Side-chain requirements for a minibinder against the bacterial UPF0145 protein A2168_01995

An exposed strand edge poses a mixed chemical problem: its backbone offers hydrogen bonds to a partner strand, but that partner must also accommodate the charged and nonpolar side chains around it. On the bacterial UPF0145 protein A2168_01995, such an edge lay between a largely acidic helical surface and a patch of hydrophobic side chains. All structures and outcomes described here were computed rather than measured, so every effect on binding is a prediction.

Target sequence: MQIFTTPILDGIKIRQYKGIVIVRNVRAVNVVRDFFTSFRDIFGGRSQSYQEVMRMMQDDVIAEARNEAARLGANAIVGFSLDYDNIGSKNKSLLMASAKGTAVVIE

Starting minibinder, 79 residues: GNPNYPPENLRVRAPDGSIVLFTGETAEEARELIRAFLEKLRPDYGDDYELTPLTDDPEIAAELRRIFEEVYREYLAEQ

Co-folded model of the target and the binder:
């Protein structure tokens, strides 16, 4: 399963469009609250924990996007993008990663 | 994993065809994640908030449906 951020470039033919893939991952994170609490905490290594959570979310949504594209009968995803949003509640900082792309069959 | 809550990723199908993974350690965390998701994306879904569990275990699927219904009722009651 190949993933491309571009819609498709030279020398690659799309034989079929299999559908849109949209995957989201929602997690609780204390890193978001710590990120806003102190300038020193940001430089003191709190960003390391935030980066680790974002990396795990990226890996999870990419893996699920590959699985969904394969279920649709595709061999590639084109126009792939990944975005993060903070979605909060009173008592928890929550992060959402959103991935999307078009599942296709390429030659 | 936890017998009252599936361990790593709760997977559901949203009405727009997307897959949503909720990653929590307890049922209480799962409810908070689902509530925040519904509050964030409710305007995009309109009147259809049904989330379909993507699991082969009927007990886990039933528990997820109960959580979704509870969160949705609480949300409607707050409007």
């Amino acid at each position: 399963m190949q993933i491309f951020t571009t819609p498709i470039l030279d020398g690659i033919k799309i034989r079929q469009y299999k559908g849109i893939v949209i995957v989201r991952n929602v997690r609780a994170v204390n890193v978001v609250r710590d990120f806003f609490t102190s300038f020193r905490d940001i430089f003191g290594g709190r960003s390391q924990s935030y980066q680790e959570v974002m990396r795990m979310m990226q890996d999870d949504v990419i893996a699920e996007a590959r699985n969904e594209a394969a279920r649709l009968g595709a061999n590639a995803i084109v126009g792939f993008s990944l975005d993060y949003d903070n979605i909060g509640s009173k008592n928890k900082s929550l992060l959402m990663a959103s991935a999307k792309g078009t599942a296709v069959v390429i030659e | 994993g936890n017998p009252n809550y599936p361990p790593e990723n709760l997977r559901v199908r949203a009405p727009d065809g997307s897959i949503v993974l909720f990653t929590g350690e307890t049922a209480e965390e799962a409810r908070e994640l689902i509530r925040a998701f519904l509050e964030k994306l409710r305007p995009d879904y309109g009147d259809d908030y049904e989330l379909t569990p993507l699991t082969d275990d009927p007990e886990i699927a039933a528990e997820l449906r109960r959580i979704f219904e509870e969160v949705y009722r609480e949300y409607l009651a707050e409007q």

The binder's second strand and the following loop paired with the backbone of target I22, R24 and V26. Its first strand presented arginines to target E64 and E68, while its first helix covered target V26, I87, L94 and M96. Each variant was made from, and compared with, the best design so far, termed the incumbent.

1. The first variant combined L to D at position 21 with K to P at position 40. L21, in the second strand, had paired with target R24 and V26 and rested against N25, D60 and E64; K40, in the first helix, had touched target I87. The variant scored far below the starting design, and no reliable complex emerged. A carboxylate beside acidic residues and a proline within a helix were both plausible causes.

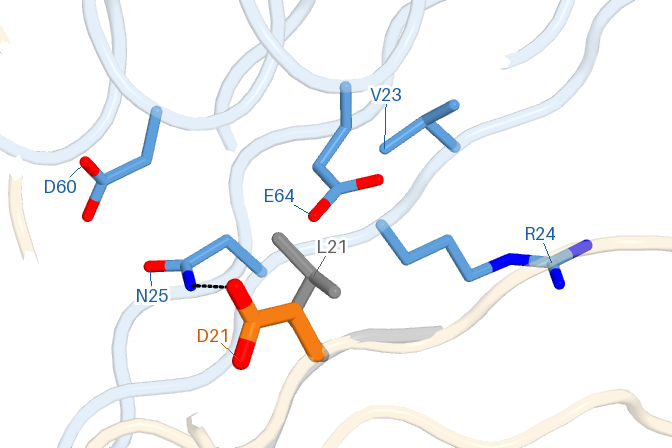
L to D at position 21 near target R24, N25, D60 and E64, with the old side chain gray, the new one orange and target residues blue. Throughout, dashed lines are the polar contacts of just the one model drawn; a bond that most other predictions lack is treated as absent in the text.

2. The replacement L to E at position 21 altered only the leucine that lay against target N25, D60 and E64. It was predicted to weaken binding. The glutamate preserved the backbone hydrogen bonds but lost the packing and brought its charge close to target D60, suggesting that repulsion compounded the loss of nonpolar contact.

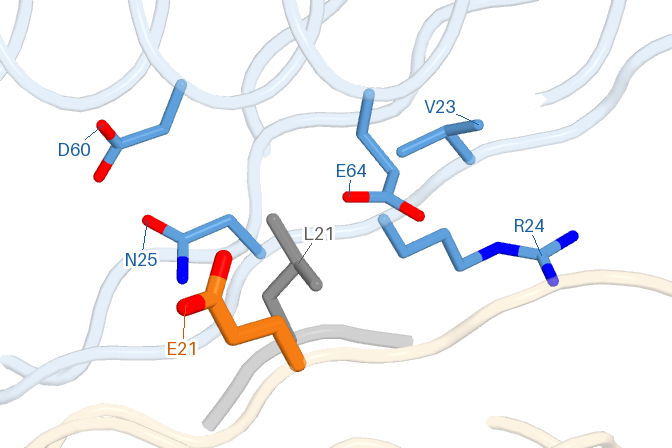
L to E at position 21, with target N25, D60 and E64.

3. In the loop after the second strand, T to Y at position 23 replaced a residue that hydrogen-bonded to target N25, paired with V26 and touched R27. The variant was a better predicted binder and became the incumbent. The tyrosine kept the backbone pairing and lay against target N25 and R27. Its broader surface may have outweighed the loss of hydrogen bonds to N25 and of the polar links from binder D16 and S18 to target R24.

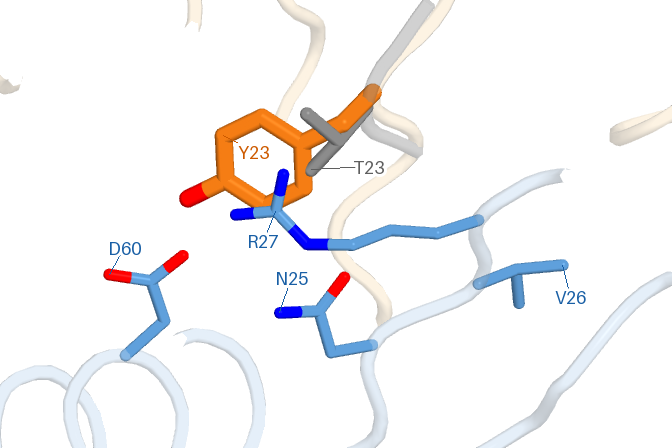
T to Y at position 23, with target N25, V26 and R27.

4. A to M at position 36 accompanied F to I at position 37, both in the first helix. The alanine had contacted target I87, and the phenylalanine target V26 and M96. Predicted binding was much weaker. Both new side chains met target L94, and the isoleucine retained V26 but not M96. The binder also shifted, its S18 taking over the strand pairing from I19. Altered helix packing probably displaced the strand, although neither replacement was isolated.

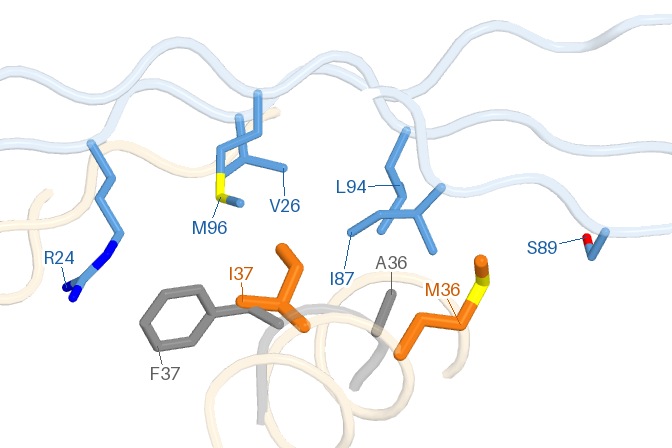
A to M at position 36 and F to I at position 37, with target V26, I87, L94 and M96.

5. S to F at position 18 was paired with E to Q at position 29. In the incumbent, the strand serine touched target I22 and the helical glutamate target A28. This variant scored far below the incumbent. Binder Q29 had no stable partner, while F18 lay against target V23 and E68 and assumed the backbone bonds formerly made by binder I19. The bulky ring may have favored this shifted, apparently less suitable strand register.

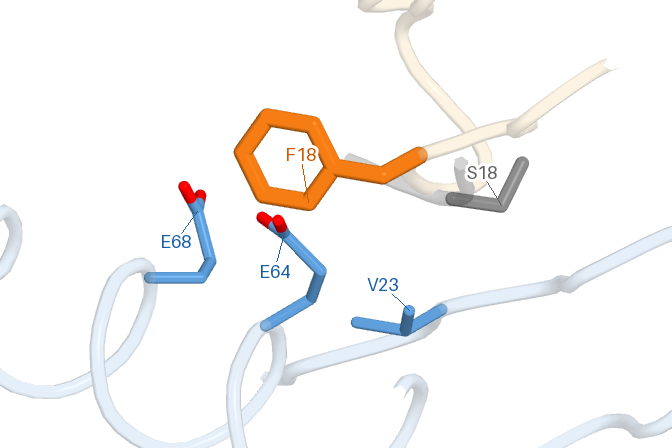
S to F at position 18 in superposed designs, with target V23, E64 and E68.

6. Two loop residues changed together, Y to E at position 5 and Y to I at position 23. The former had contacted target R27 and M56, the latter target N25 and R27. The result was a poorer predicted binder. Binder E5 made no lasting contact, and I23 retained target R27 and the backbone bond to V26 but lost N25. Removing either aromatic surface could have accounted for the decline.

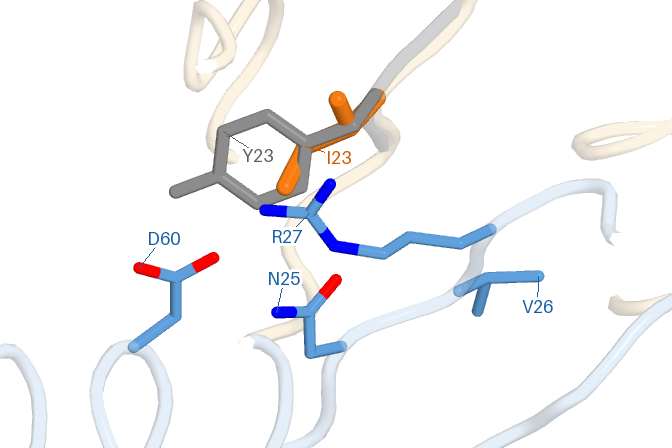
Y to I at position 23, with target N25, V26 and R27.

7. N to F at position 9 altered a first-strand residue with no persistent target contact. The variant scored below the incumbent. The phenylalanine did not engage the target either, so the interface contacts left this result unexplained.

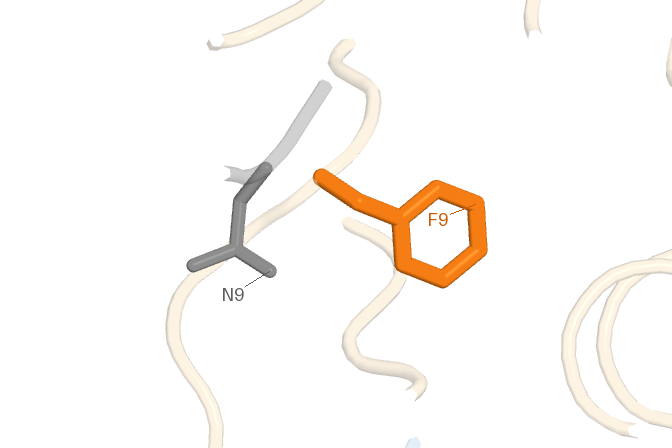
N to F at position 9, with no target residue near enough to be drawn.

8. L to W at position 21 was combined with Y to L at position 23. Besides pairing with the target backbone, the old leucine had touched target N25 and E64, and the tyrosine N25 and R27. The combination was predicted to weaken binding greatly, and the binder could not be placed with confidence. Tryptophan may have been too large for the space between the target's strand and helix, though losing the tyrosine could also have mattered.

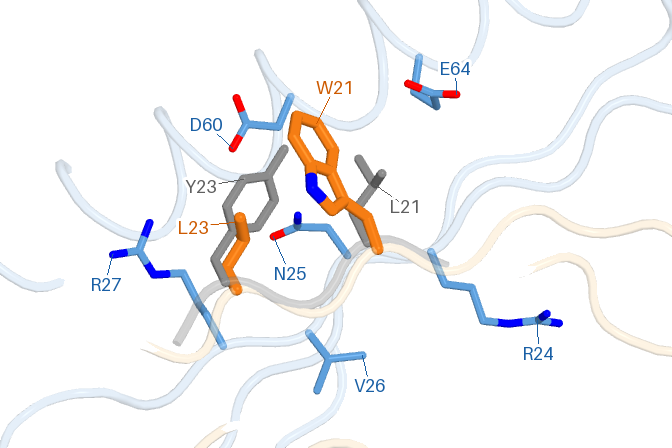
L to W at position 21 and Y to L at position 23, with target N25, R27, D60 and E64.

9. In the first strand, R to Y at position 13 removed an arginine that formed a salt bridge with target E68 but also lay against the similarly charged R71. Predicted binding was essentially unchanged, and the incumbent was retained. The tyrosine hydrogen-bonded to target R71; that bond and the relief of repulsion probably offset the lost salt bridge.

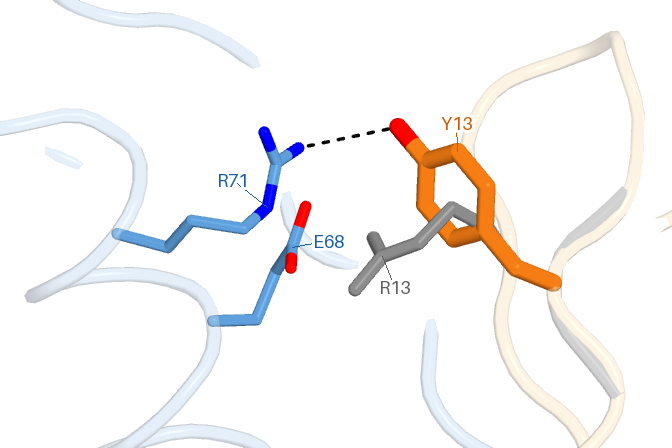
R to Y at position 13, with target E68 and R71.

10. The first helix received L to F at position 33 and A to Q at position 36. The leucine had nestled among target V26, R27, A28 and L94, with the alanine beside target I87. The variant was a much poorer predicted binder and yielded no dependable bound arrangement. Both replacements added bulk to a closely fitted surface, making crowding a reasonable inference.

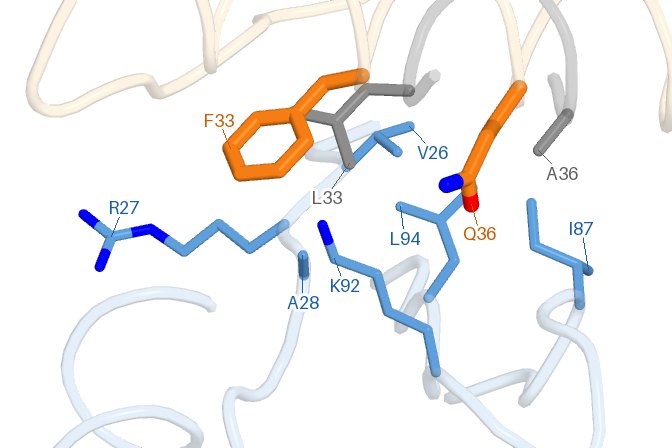
L to F at position 33 and A to Q at position 36, with target V26, A28, I87 and L94.

11. R to H at position 11 came with F to E at position 37. The first-strand arginine had formed a salt bridge with target E64, and the phenylalanine had covered target V26 and M96. The pair scored far below the incumbent, leaving the binder's placement uncertain. A mostly neutral histidine would be unlikely to sustain the salt bridge, and glutamate would be costly to bury among nonpolar groups; their contributions could not be separated.

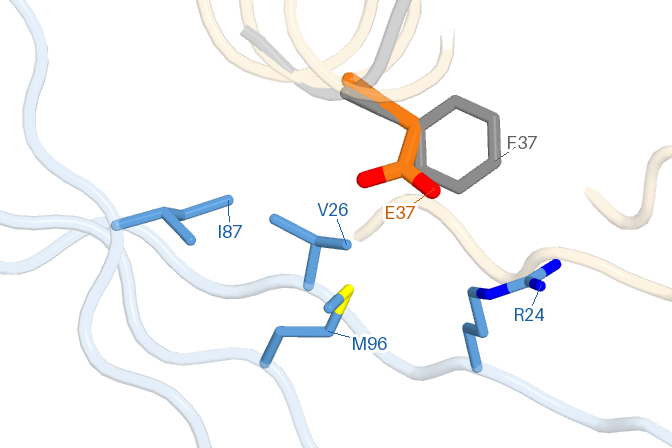
F to E at position 37, with target R24, V26, I87 and M96.

12. K to Y at position 40 replaced the helical lysine that rested on target I87. This was predicted to strengthen binding, and the variant, which also carried Y23, became the incumbent. The new tyrosine packed against target D85, I87 and M96 and hydrogen-bonded to D85. It appeared to suit the rim of the hydrophobic patch, where a ring could cover nonpolar surface while its hydroxyl met a polar partner.

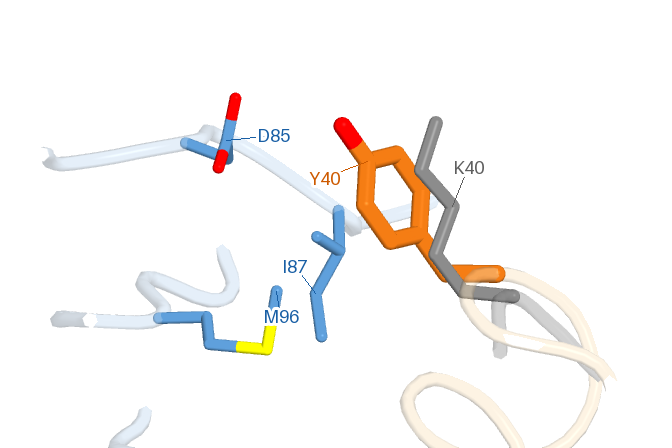
K to Y at position 40, with target D85, I87 and M96.

13. F to N at position 37 exchanged the ring lying over target V26 and M96 for a small amide. The variant was predicted to bind more weakly. Asparagine still reached target V26 but no longer M96, and was presumably too short and polar to fill this hydrophobic site.

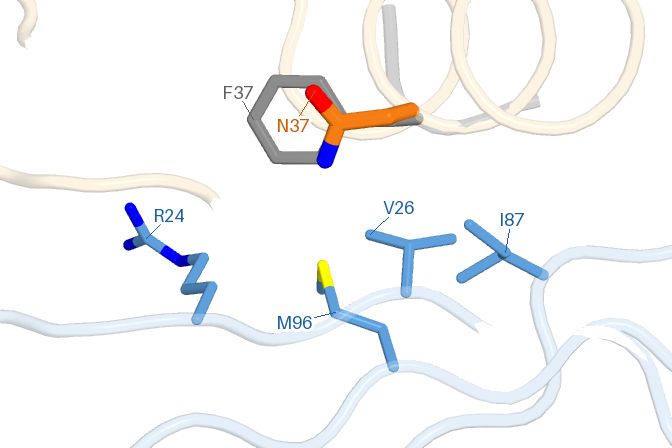
F to N at position 37, with target V26, I87 and M96.

14. In the first helix, E to W at position 32 replaced the salt-bridge partner of target K92. The variant scored below the incumbent. Tryptophan spread across target A28, K92, S93 and L94, but binder A36 lost target I87 and binder Y40 lost target D85. The added surface apparently did not compensate for the missing charge pair and the disturbance further along the helix.

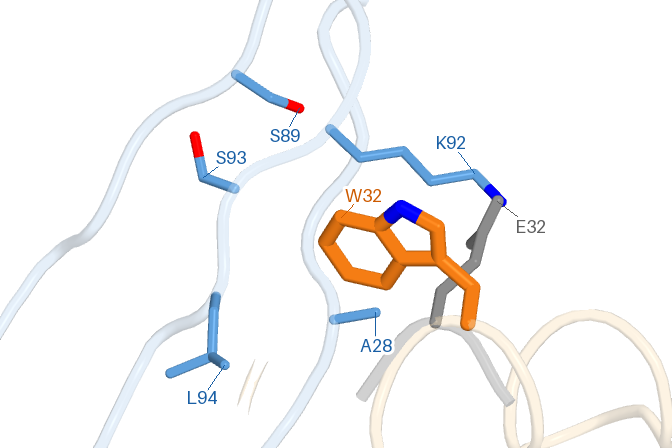
E to W at position 32, with target A28, K92, S93 and L94.

15. The second strand received I to V at position 19 and L to I at position 21. The old isoleucine had contacted target E64 and E68, and the leucine target N25 and E64. The variant scored about level with the incumbent and was not carried forward. Backbone pairing persisted, with binder V19 still against target E68 and binder I21 against target E64. Similar aliphatic side chains thus seemed tolerable while the strand remained in register.

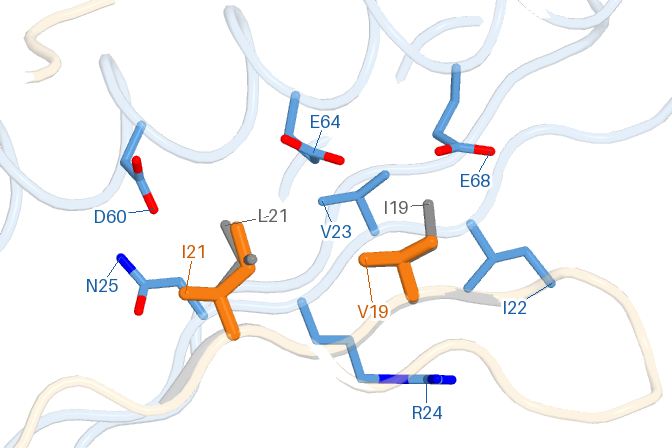
I to V at position 19 and L to I at position 21, with target I22, R24, N25, E64 and E68.

16. Y to S at position 23 was combined with T to D at position 26, both loop positions. By this stage the tyrosine paired with target V26 and touched R27 but no longer N25; the threonine had no regular partner. The variant scored above the incumbent, and both replacements were carried forward. Serine kept the tyrosine's contacts and hydrogen-bonded to target N25, as the backbone of binder L21 again did. These restored bonds offered a likely explanation, although binder D26, despite lacking a stable target contact, could have contributed.

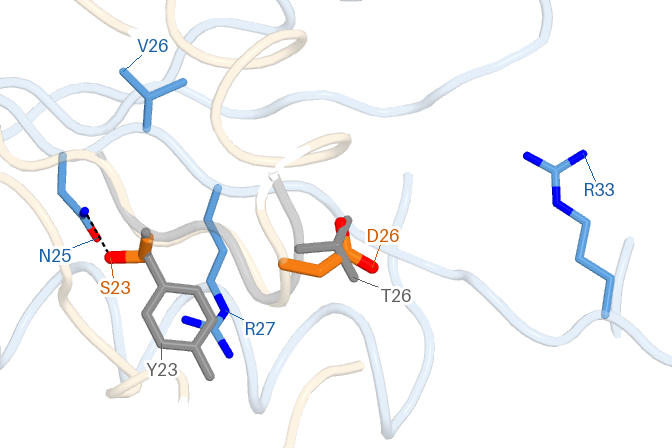
Y to S at position 23 and T to D at position 26, with target N25, V26, R27 and R33.

17. G to K at position 17 and I to Q at position 19 both altered the second strand. The glycine had only grazed target E68, whereas the isoleucine paired with target I22 and R24 and leaned on E64 and E68. Predicted binding fell sharply, and no trustworthy complex was obtained. The loss of either glycine's conformational freedom or isoleucine's strand-favoring, nonpolar side chain might have undermined the pairing.

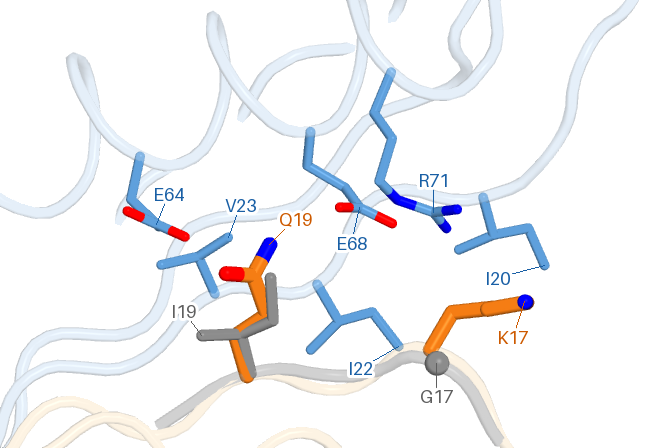
G to K at position 17 and I to Q at position 19 in superposed designs, with target I22, E64 and E68.

18. E to F at position 29 changed the helical glutamate that lay against target A28. The variant was a far poorer predicted binder. The ring contacted target K92 instead. Losing a negative charge near that lysine may have been unfavorable, but the modest change in contacts did not explain the size of the effect.

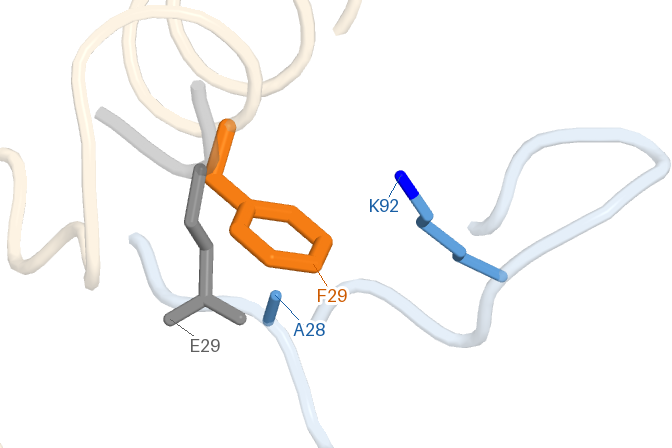
E to F at position 29, with target A28 and K92.

19. F to Y at position 37 added a hydroxyl to the ring covering target V26 and M96. The variant was predicted to bind much more weakly. Tyrosine kept target V26 but lost M96. Elsewhere, binder V20 and E29 parted from target R24 and A28, respectively, although binder S18 and L21 gained contacts. The hydroxyl probably could not be accommodated in this nonpolar site without rearranging the interface.

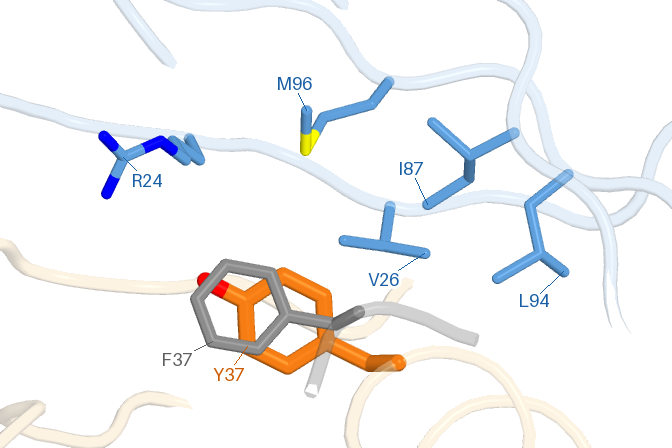
F to Y at position 37, with target R24, V26, L94 and M96.

The best design overall was variant 16, a far better predicted binder than the starting sequence. Its net changes were T to S at position 23, T to D at position 26 and K to Y at position 40, and its interface was modelled with confidence.

Final sequence: GNPNYPPENLRVRAPDGSIVLFSGEDAEEARELIRAFLEYLRPDYGDDYELTPLTDDPEIAAELRRIFEEVYREYLAEQ

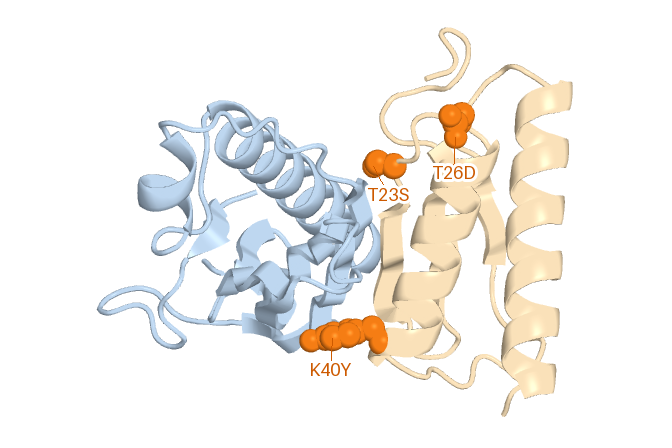
The final complex, with the target pale blue, the binder pale orange and side chains that differ from the start as orange spheres.

For this target, the predictions favored a binder whose positions 19, 21 and 23 paired in register with the backbone of target I22, R24 and V26. Medium-sized aliphatic side chains suited binder positions 19 and 21. At position 23, tyrosine scored above threonine, and a serine bonded to target N25 scored higher still, though only tested together with aspartate at position 26. At the periphery, binder R11 and R13 complemented target E64 and E68, with tyrosine an equivalent alternative at position 13.

On the binder's helix, the favored arrangement was leucine at 33, a small alanine at 36, phenylalanine at 37 over target V26 and M96, and tyrosine at 40 reaching target D85, I87 and M96. Position 37 appeared especially selective, since both asparagine and the closely related tyrosine weakened predicted binding on their own. The predictions also disfavored an acid at position 21, near target D60, and large aromatics in place of the binder's glutamates at 29 and 32. Less directly, the paired replacements argued against proline in the helix and against added bulk that could crowd the interface or move the strand out of register.